The target was a nitroreductase from unclassified Anaerolineae: MKASNRPTRRIFLNYVRYFNKHILNRITLWLAYKGKGPYSVVTHKGRRSGRIYKTPVLASLLDESIYIPLPYGDRVDWLRNILAHDGCKIFWKGEEISASDPVVLEAETALSTLPEGRRNLFDRFEVEKFLRLTHSKQ

The starting nanobody, numbered sequentially along its chain, was: EVQLVESGGGLVQPGGSLRLSCAASGGTFGNYFMGWFRQAPGKEREFVAAIYVGYGATAYADSVKGRFTISADNSKNTAYLQMNSLKPEDTAVYYCAKFFFPLPSDWGQGTLVTVSS

A model of the two together, with the target as the first chain:
Amino acid sequence: MKASNRPTRRIFLNYVRYFNKHILNRITLWLAYKGKGPYSVVTHKGRRSGRIYKTPVLASLLDESIYIPLPYGDRVDWLRNILAHDGCKIFWKGEEISASDPVVLEAETALSTLPEGRRNLFDRFEVEKFLRLTHSKQ
Amino acid sequence: EVQLVESGGGLVQPGGSLRLSCAASGGTFGNYFMGWFRQAPGKEREFVAAIYVGYGATAYADSVKGRFTISADNSKNTAYLQMNSLKPEDTAVYYCAKFFFPLPSDWGQGTLVTVSS
């Protein structure tokens, strides 16, 4: 076997993405609702079906903004649903938060606003795009 | 940087058992997944098993349910794959992965498992 220590990131990402939807999503949703680990849950409504879907994400909350990495790019269904409805609900650390004004950002813009630990994580994994939302407070 | 070292592969007869180990070094950002994937000659890499380290939630591919058990020892940063009732179709290079779902992951170099008479 050739001495490549890293298979192509694209091939591995595709396998994780596939199993994420069918296997790992269920585990991470359960963890998020138990308050375990770093996961939040986005609740979004399908444009065609009208059904409610729940997607686990790695949300970072900073002041009035919410940043969510898009490691699979900006053409995933859950993002399209959020854009179509100008928002979503986010379950974060035991609370449901209403979020609005979704904007897709390039990594360069989003990473400069994140805490160093998060910045290093997402930069290391070459996340190119982020979703930013605004959450309301009174 | 995360480094992953697999061990425990080898030659075994059908019906036999092996235990694979994957030792991880390097930093972490809280709890994470450790998982096993395999690639048989001429085939694409496929998922085998994963565990969420710290909480112990597990998932398995249908082809290995009931025969393989994934576990972790948090104090040693090590995941294990106990493979029982091995079949010739389990022959593959087994790769360990450490991943912070849904982000991409780091891989080990692989360990060969051969199930043959």
């Amino acid at each position: 076997m050739k001495a490549s220590n890293r298979p192509t990131r694209r091939i591995f990402l595709n396998y994780v993405r596939y199993f994420n939807k069918h296997i790992l999503n269920r585990i991470t949703l359960w963890l998020a609702y138990k308050g375990k680990g770093p996961y939040s849950v986005v609740t979004h409504k399908g444009r065609r079906s009208g059904r409610i879907y729940k997607t686990p994400v790695l949300a970072s909350l900073l002041d009035e903004s919410i940043y969510i990495p898009l490691p699979y790019g900006d053409r995933v269904d859950w993002l399209r649903n959020i854009l179509a409805h100008d928002g979503c609900k986010i379950f974060w650390k035991g609370e449901e938060i209403s979020a609005s004004d979704p904007v897709v950002l390039e990594a360069e813009t989003a990473l400069s606003t994140l805490p160093e630990g998060r910045r290093n994580l997402f930069d290391r994994f070459e996340v190119e795009k982020f979703l930013r939302l605004t959450h309301s407070k009174q | 940087e995360v480094q992953l070292v697999e061990s425990g592969g080898g030659l075994v007869q059908p019906g036999g058992s092996l235990r694979l180990s994957c030792a991880a070094s390097g930093g972490t950002f809280g709890n994470y997944f450790m998982g096993w994937f395999r690639q048989a000659p001429g085939k694409e890499r496929e998922f085998v098993a994963a565990i969420y380290v710290g909480y112990g939630a597990t998932a398995y591919a249908d082809s290995v349910k009931g025969r393989f058990t994934i576990s972790a020892d948090n104090s040693k940063n090590t995941a294990y794959l106990q493979m029982n009732s091995l079949k010739p179709e389990d022959t593959a290079v087994y790769y360990c992965a450490k991943f912070f779902f849904p982000l991409p992951s780091d891989w080990g170099q692989g360990t060969l498992v051969t199930v043959s008479s």

All structures and changes in binding were predicted computationally, and none was confirmed by measurement.

With proline 104 changed to glycine in CDR3, the nanobody ended up a stronger predicted binder. Pro104 had rested against target Leu13 and Phe125, whereas glycine only grazed Phe125. The binder shifted: its Phe100 left target Pro38 and Leu58 for Phe125, and its Leu103 reached target Pro69. Removing the rigid ring probably gave the loop room or freedom to settle. This mutant became the parent.

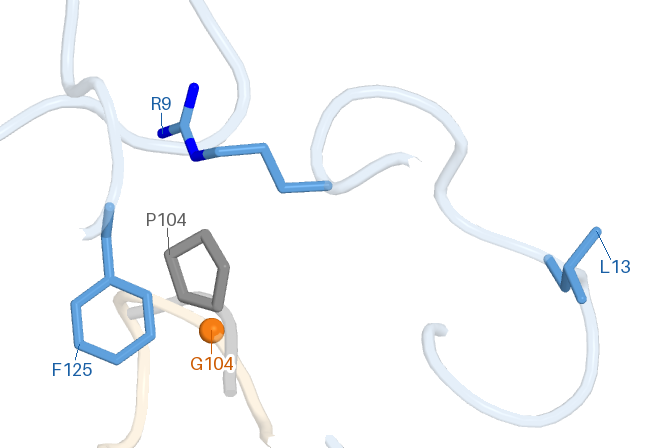
Proline 104 to glycine beside target Arg9, Leu13 and Phe125, with the old residue gray, the new one orange and the target blue. Dashes in these pictures mark polar contacts in a single prediction; the text counts only contacts that most of the models share.

The next mutant combined tyrosine 52 to tryptophan in CDR2 with phenylalanine 100 to leucine and phenylalanine 101 to tryptophan in CDR3. Its predicted binding surpassed the parent's. In a shifted pose, Trp52 added target Pro38 to its contacts with Leu31 and Tyr39, while Leu100 traded target Phe125 for Pro38, Tyr39, Leu58 and Leu121. Trp101 kept the backbone hydrogen bond to target Tyr39 and added a side-chain bond to Asn25, which phenylalanine cannot make. This comparison could not apportion the credit, and all three mutations were carried forward.

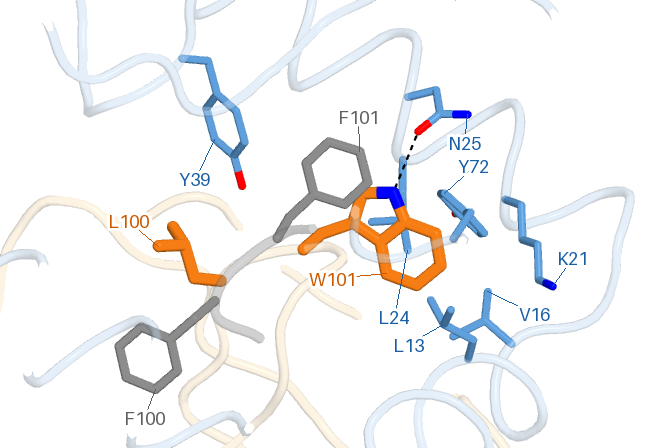
Phenylalanine 101 to tryptophan and phenylalanine 100 to leucine, with target residues including Leu24, Asn25 and Tyr39.

Within CDR1, changing phenylalanine 33 to alanine increased the computed affinity. The ring had lain against target Leu24, Ile27 and Thr28, and alanine made no lasting contact. The binder moved, however, bringing its Tyr32 onto target Leu121 and Phe125 and its Phe37 onto Asn20, while giving up framework contacts with target Phe12 and Tyr15. The bulky ring may have obstructed a better overall fit. Ala33 joined the parent.

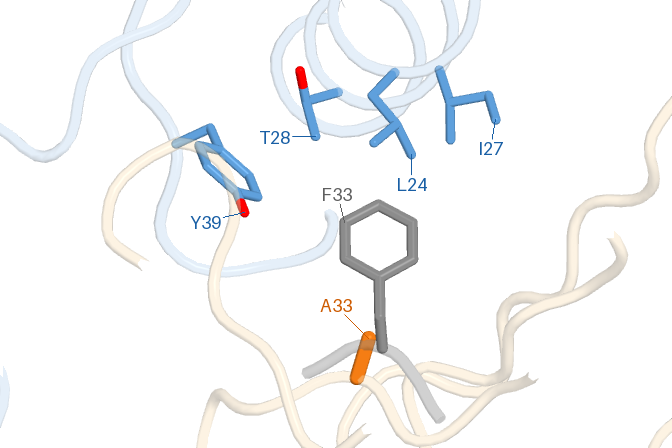
Phenylalanine 33 to alanine, with target Leu24, Ile27, Thr28 and Tyr39.

The predicted verdict on serine 105 to valine in CDR3 was essentially unchanged binding. Serine had touched target Phe12 and shared a backbone hydrogen bond with Arg10; valine only brushed target Leu13 and Phe125. Elsewhere, binder Ala57 gained contact with target Lys36, and Trp101 stopped packing against target Asn25. Gains and losses may have offset each other, and the parent kept serine.

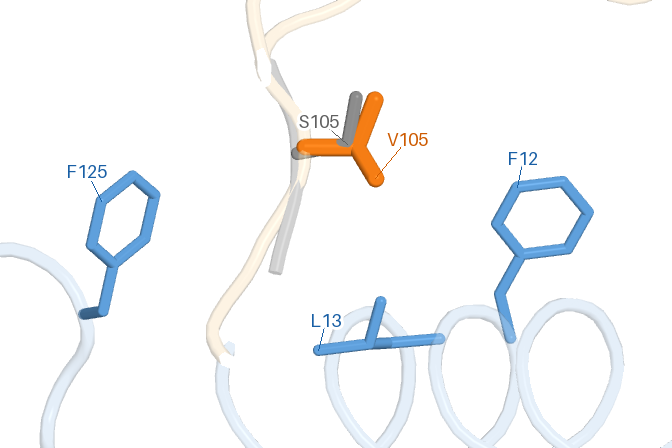
Serine 105 to valine, with target Phe12, Leu13 and Phe125.

Proline 102 to threonine in CDR3 was predicted to be highly detrimental. The proline backbone had formed a hydrogen bond with target Tyr72, but the mutant could not be placed reliably, leaving no new contacts to compare. Proline restricts backbone rotation and may have held the loop in a shape that suited the site.

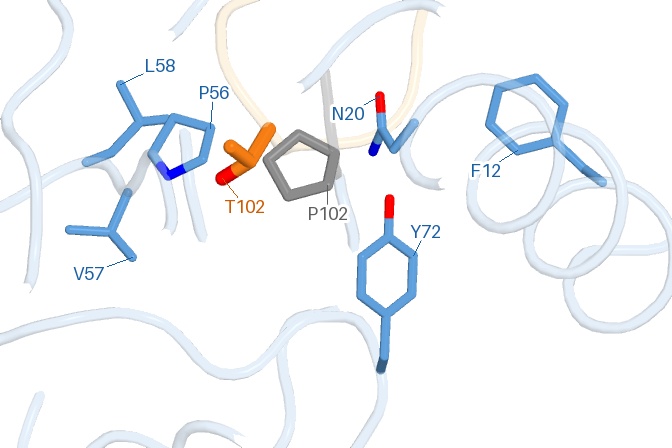
Proline 102 to threonine, with target residues including Pro56, Leu58 and Tyr72.

When leucine 100 was returned to phenylalanine, modelled engagement of the target waned sharply. Leucine had nestled against target Leu58 and Leu121, while the ring met Phe125 instead. The binder moved, and its Tyr32 lost both Leu121 and Phe125 on the target. This reversal isolated one of the three earlier mutations and suggested that, in this parent, a compact branched side chain fitted the hydrophobic patch better. Leu100 stayed.

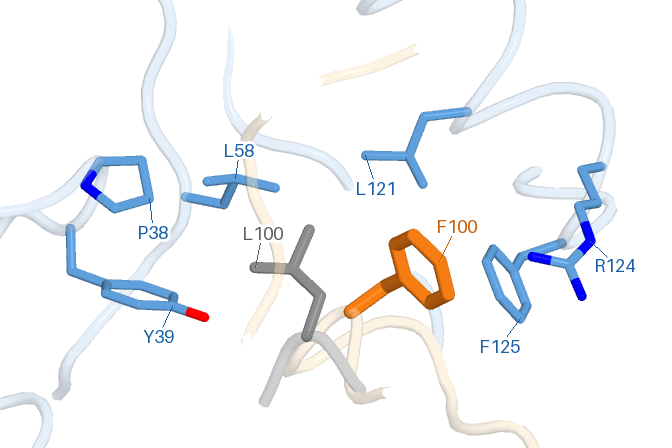
Leucine 100 to phenylalanine, with target residues including Leu58, Leu121 and Phe125.

Changing tyrosine 55 to serine in CDR2 left a much weaker predicted binder. Tyrosine had covered Lys36, Gly37 and Pro38 of a target loop, but serine reached only Lys36. As the pose changed, binder Phe37 also lost target Asn20 and Leu24. A broad ring lying along that loop probably helped steady the whole nanobody, and Tyr55 was retained.

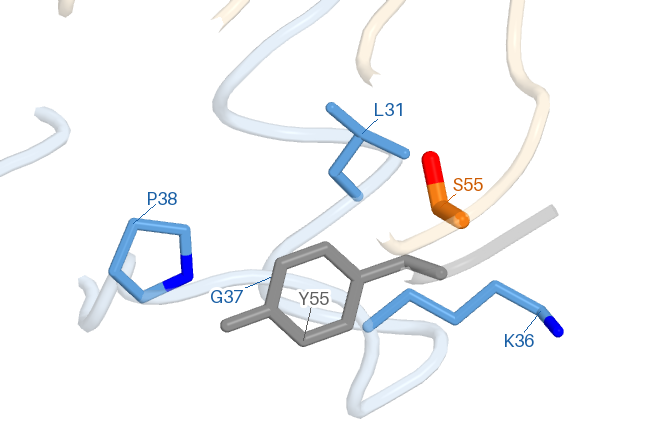
Tyrosine 55 to serine, with target Leu31, Lys36, Gly37 and Pro38.

Glycine 56 to glutamine in CDR2 was tried together with leucine 100 to glutamate and aspartate 106 to asparagine in CDR3. Predicted binding trailed far behind the parent's, and no dependable pose emerged. Gly56 had only skimmed target Lys36. Glutamate put a charge where leucine had met target Leu58 and Leu121, and asparagine removed the charge that paired with target Arg124. Either could have been costly, but the three effects could not be separated.

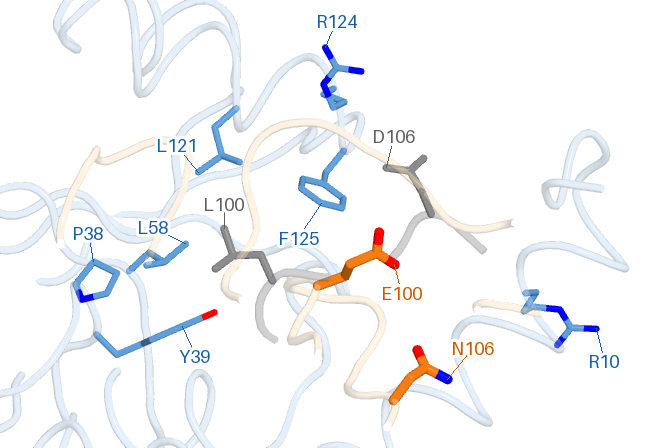
Leucine 100 to glutamate and aspartate 106 to asparagine, with target residues including Leu58, Leu121 and Arg124.

Within CDR1, tyrosine 32 to histidine greatly decreased the expected affinity. Tyrosine had leaned on target Leu121 and Phe125 and hydrogen-bonded to Arg124. Histidine held none of these steadily, and the binder shifted. The smaller, more polar ring apparently lacked the reach and hydrophobic surface for this target helix, so the parent kept tyrosine.

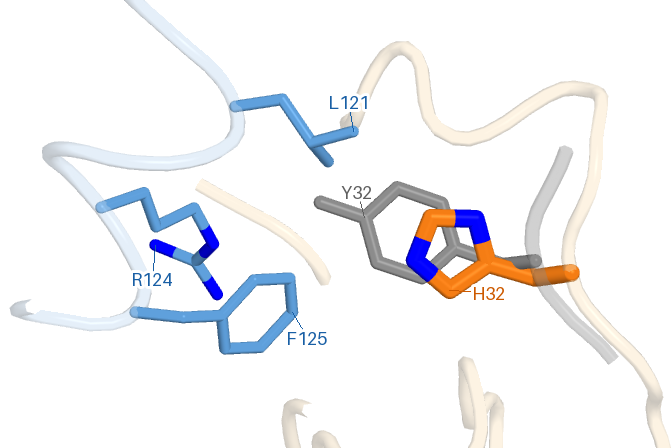
Tyrosine 32 to histidine, with target Leu121, Arg124 and Phe125.

The computed verdict on returning tryptophan 101 to phenylalanine was greatly reduced binding. Tryptophan had spanned target Phe12, Arg17, Lys21, Leu24, Asn25 and Thr28. Phenylalanine, in a shifted pose, packed only against target Val16 and Leu24, keeping the backbone bond to Tyr39 but losing the hydrogen bond to Asn25. Both the breadth of the indole and its NH donor probably mattered, and Trp101 stayed.

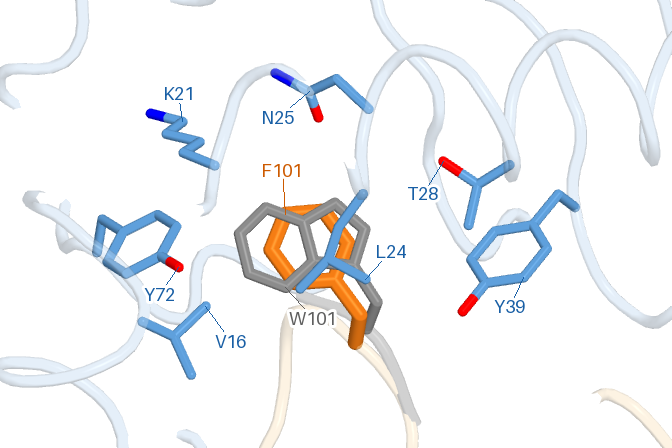
Tryptophan 101 to phenylalanine, with target residues including Val16, Leu24, Asn25 and Tyr39.

Proline 102 to serine was also judged highly detrimental in the predictions. No trustworthy pose remained in which to look for the backbone bond to target Tyr72. Since serine is unbranched, threonine's branching was unlikely to be the whole problem, and loss of the proline ring was the simpler explanation for both.

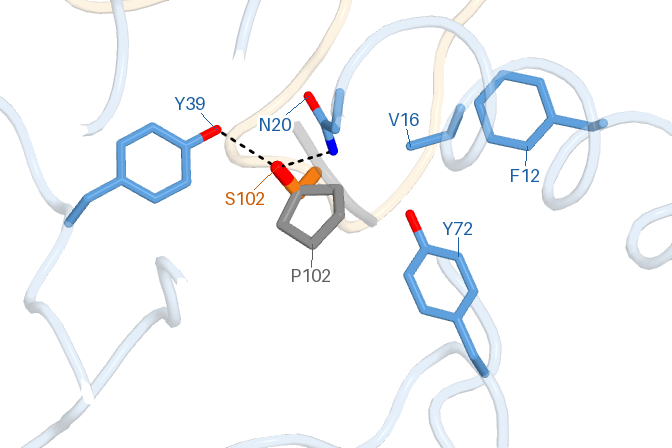
Proline 102 to serine, with target residues including Phe12, Tyr39 and Tyr72.

With tryptophan 101 changed to histidine, predicted engagement waned. Histidine kept target Leu24 and the backbone bond to Tyr39, but hydrogen-bonded to Tyr15 instead of Asn25 as the binder moved. Most of tryptophan's packing was lost. The penalty was milder than with phenylalanine, perhaps because a ring able to hydrogen-bond partly made up for its size. The parent was unchanged.

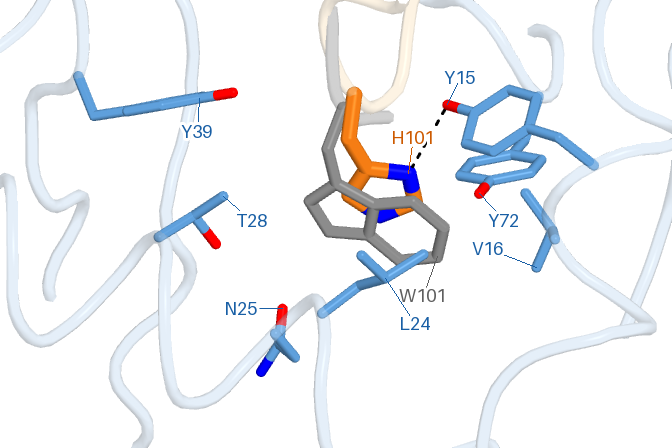
Tryptophan 101 to histidine, with target residues including Tyr15, Leu24, Asn25 and Tyr39.

Combining asparagine 31 to serine in CDR1 with phenylalanine 99 to arginine and leucine 100 to proline in CDR3 produced a far weaker predicted binder, with no reliable placement. The original residues had touched target Pro38, Phe12, and the Leu58 and Leu121 pair, respectively. A charge at a hydrophobic contact or a newly constrained backbone could have disrupted CDR3, though no single mutation could be blamed. None was kept.

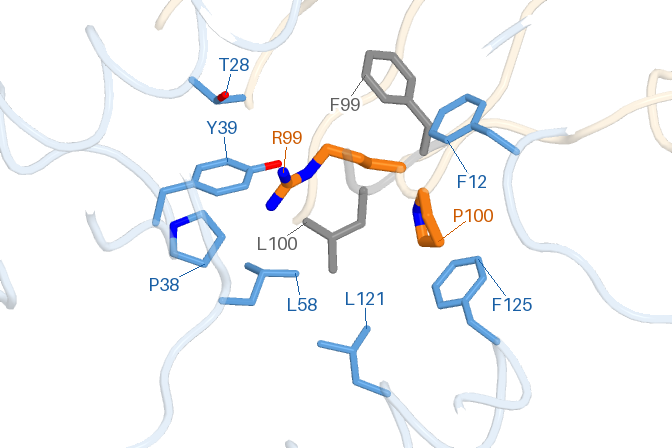
Phenylalanine 99 to arginine and leucine 100 to proline, laid onto the parent's pose, with target residues including Phe12, Leu58 and Leu121.

Computed binding by the glycine 104 to glutamate mutant fell far short of the parent's. Glycine had sat in light contact with target Arg10, Ile11, Phe12 and Phe125, while the mutant's position on the target was uncertain. Despite the nearby arginine, a long charged side chain may have found no room, or the loop may have needed glycine's flexibility.

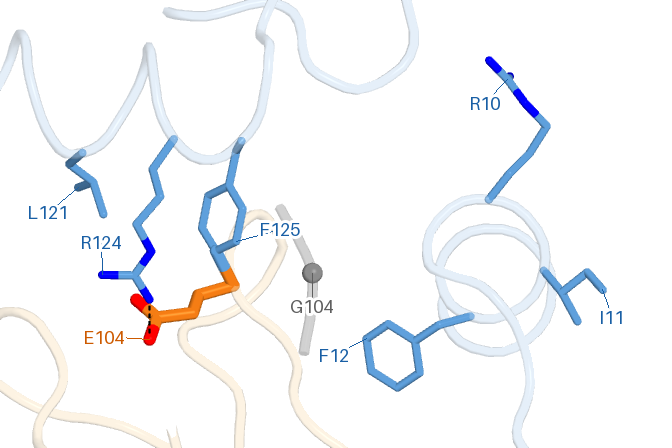
Glycine 104 to glutamate, with target residues including Arg10, Ile11, Phe12 and Phe125.

Together, tyrosine 55 to valine, tryptophan 101 to aspartate and aspartate 106 to tyrosine greatly decreased the predicted affinity and gave no credible pose. They removed the ring covering target Lys36 to Pro38, the indole against target Leu24 and Asn25, and the charge paired with target Arg124. Earlier single mutants made the first two losses plausible causes, but the contribution of binder position 106 remained unresolved.

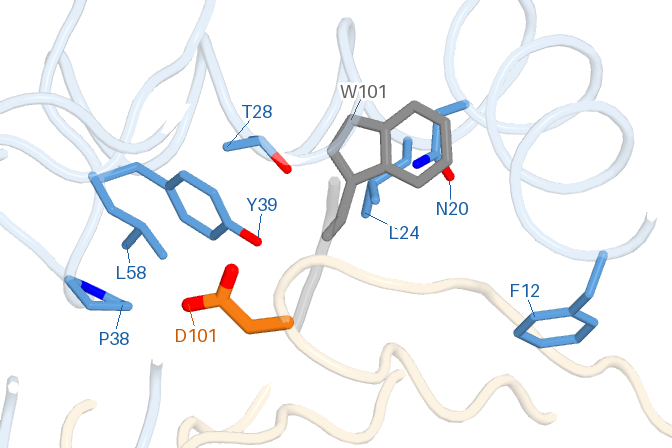
Tryptophan 101 to aspartate, with target residues including Phe12, Leu24, Thr28 and Tyr39.

For glycine 104 to serine, the verdict was much poorer predicted binding. Serine settled against target Phe125, but binder Trp101 lost its packing with target Asn25, and Leu103 lost target Pro69. These modest changes did not fully explain so large a drop. Glycine had now outperformed proline, glutamate and serine, suggesting a turn that tolerated side chains poorly, and it was retained.

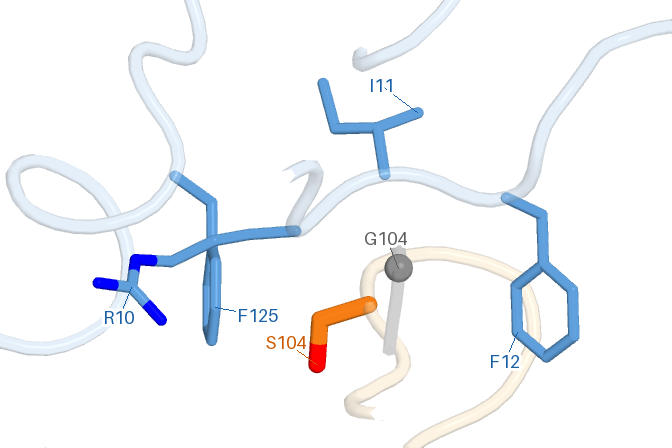
Glycine 104 to serine, with target Arg10, Ile11, Phe12 and Phe125.

Leucine 103 to phenylalanine in CDR3 was computed to be strongly detrimental. The ring kept leucine's contacts with target Leu58, Pro69, Pro71, Phe122 and Phe125 and added Val127. However, the pose shifted and two backbone hydrogen bonds disappeared, from binder residue 103 to target Phe12 and from binder Pro102 to target Tyr72. The larger side chain probably occupied the pocket at the cost of displacing the loop, and it was not adopted.

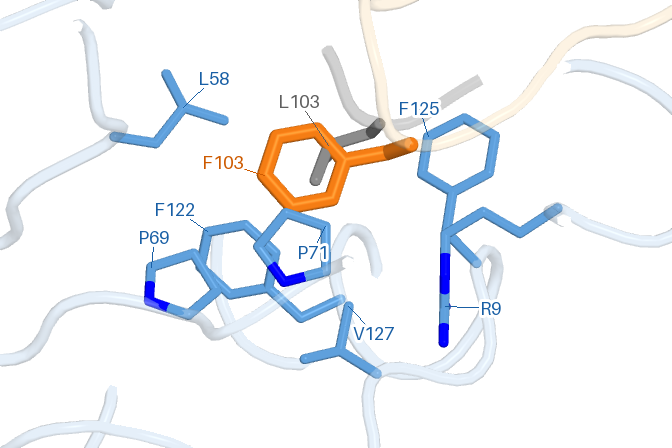
Leucine 103 to phenylalanine, with target residues including Leu58, Pro69, Pro71, Phe122 and Val127.

The best design was the parent established by phenylalanine 33 to alanine, which also carried Trp52, Leu100, Trp101 and Gly104. It was predicted to bind far better than the starting nanobody, with a confidently modelled interface.

Its sequence was: EVQLVESGGGLVQPGGSLRLSCAASGGTFGNYAMGWFRQAPGKEREFVAAIWVGYGATAYADSVKGRFTISADNSKNTAYLQMNSLKPEDTAVYYCAKFLWPLGSDWGQGTLVTVSS

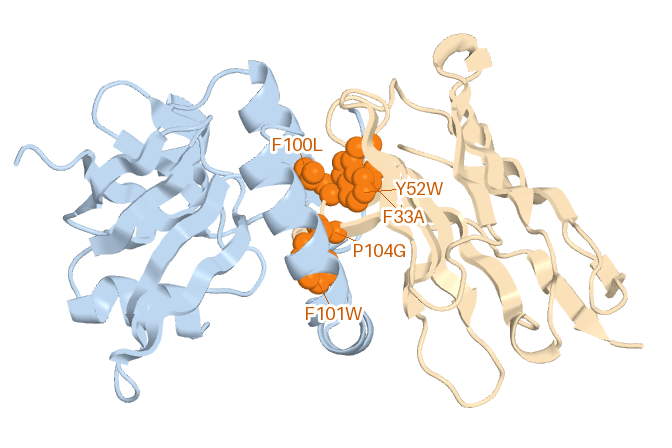
The final complex, with the target pale blue, the binder pale orange and the side chains that differ from the start as orange spheres.

Against this target, the predictions favored a hydrophobic CDR3 with closely fitted side chains. Leucine suited binder position 100, against target Leu58 and Leu121, and position 103, in the pocket lined by target Pro69, Pro71, Phe122 and Phe125. Position 101 did best with tryptophan, which combined broad packing with a hydrogen bond to target Asn25. Pro102 and Gly104 probably shaped the loop for its backbone bonds to target Arg10, Phe12, Tyr39 and Tyr72. Outside CDR3, the predictions favored tyrosine at 32 against the target helix bearing Leu121, tyrosine at 55 along target Lys36 to Pro38, and a small alanine at 33. Binder Trp52 and the Asp106 salt bridge belonged to the best interface but were never tested alone, while position 105 accepted serine or valine.

The changes to avoid were phenylalanine at binder positions 33, 100 or 103, smaller residues at 32, 55 or 101, and replacement of Pro102 or Gly104. New charges at 99 to 101 also fared badly, though only combinations were tried. The predictions favored side chains that let the whole interface settle, even where a bulkier one made more contacts of its own.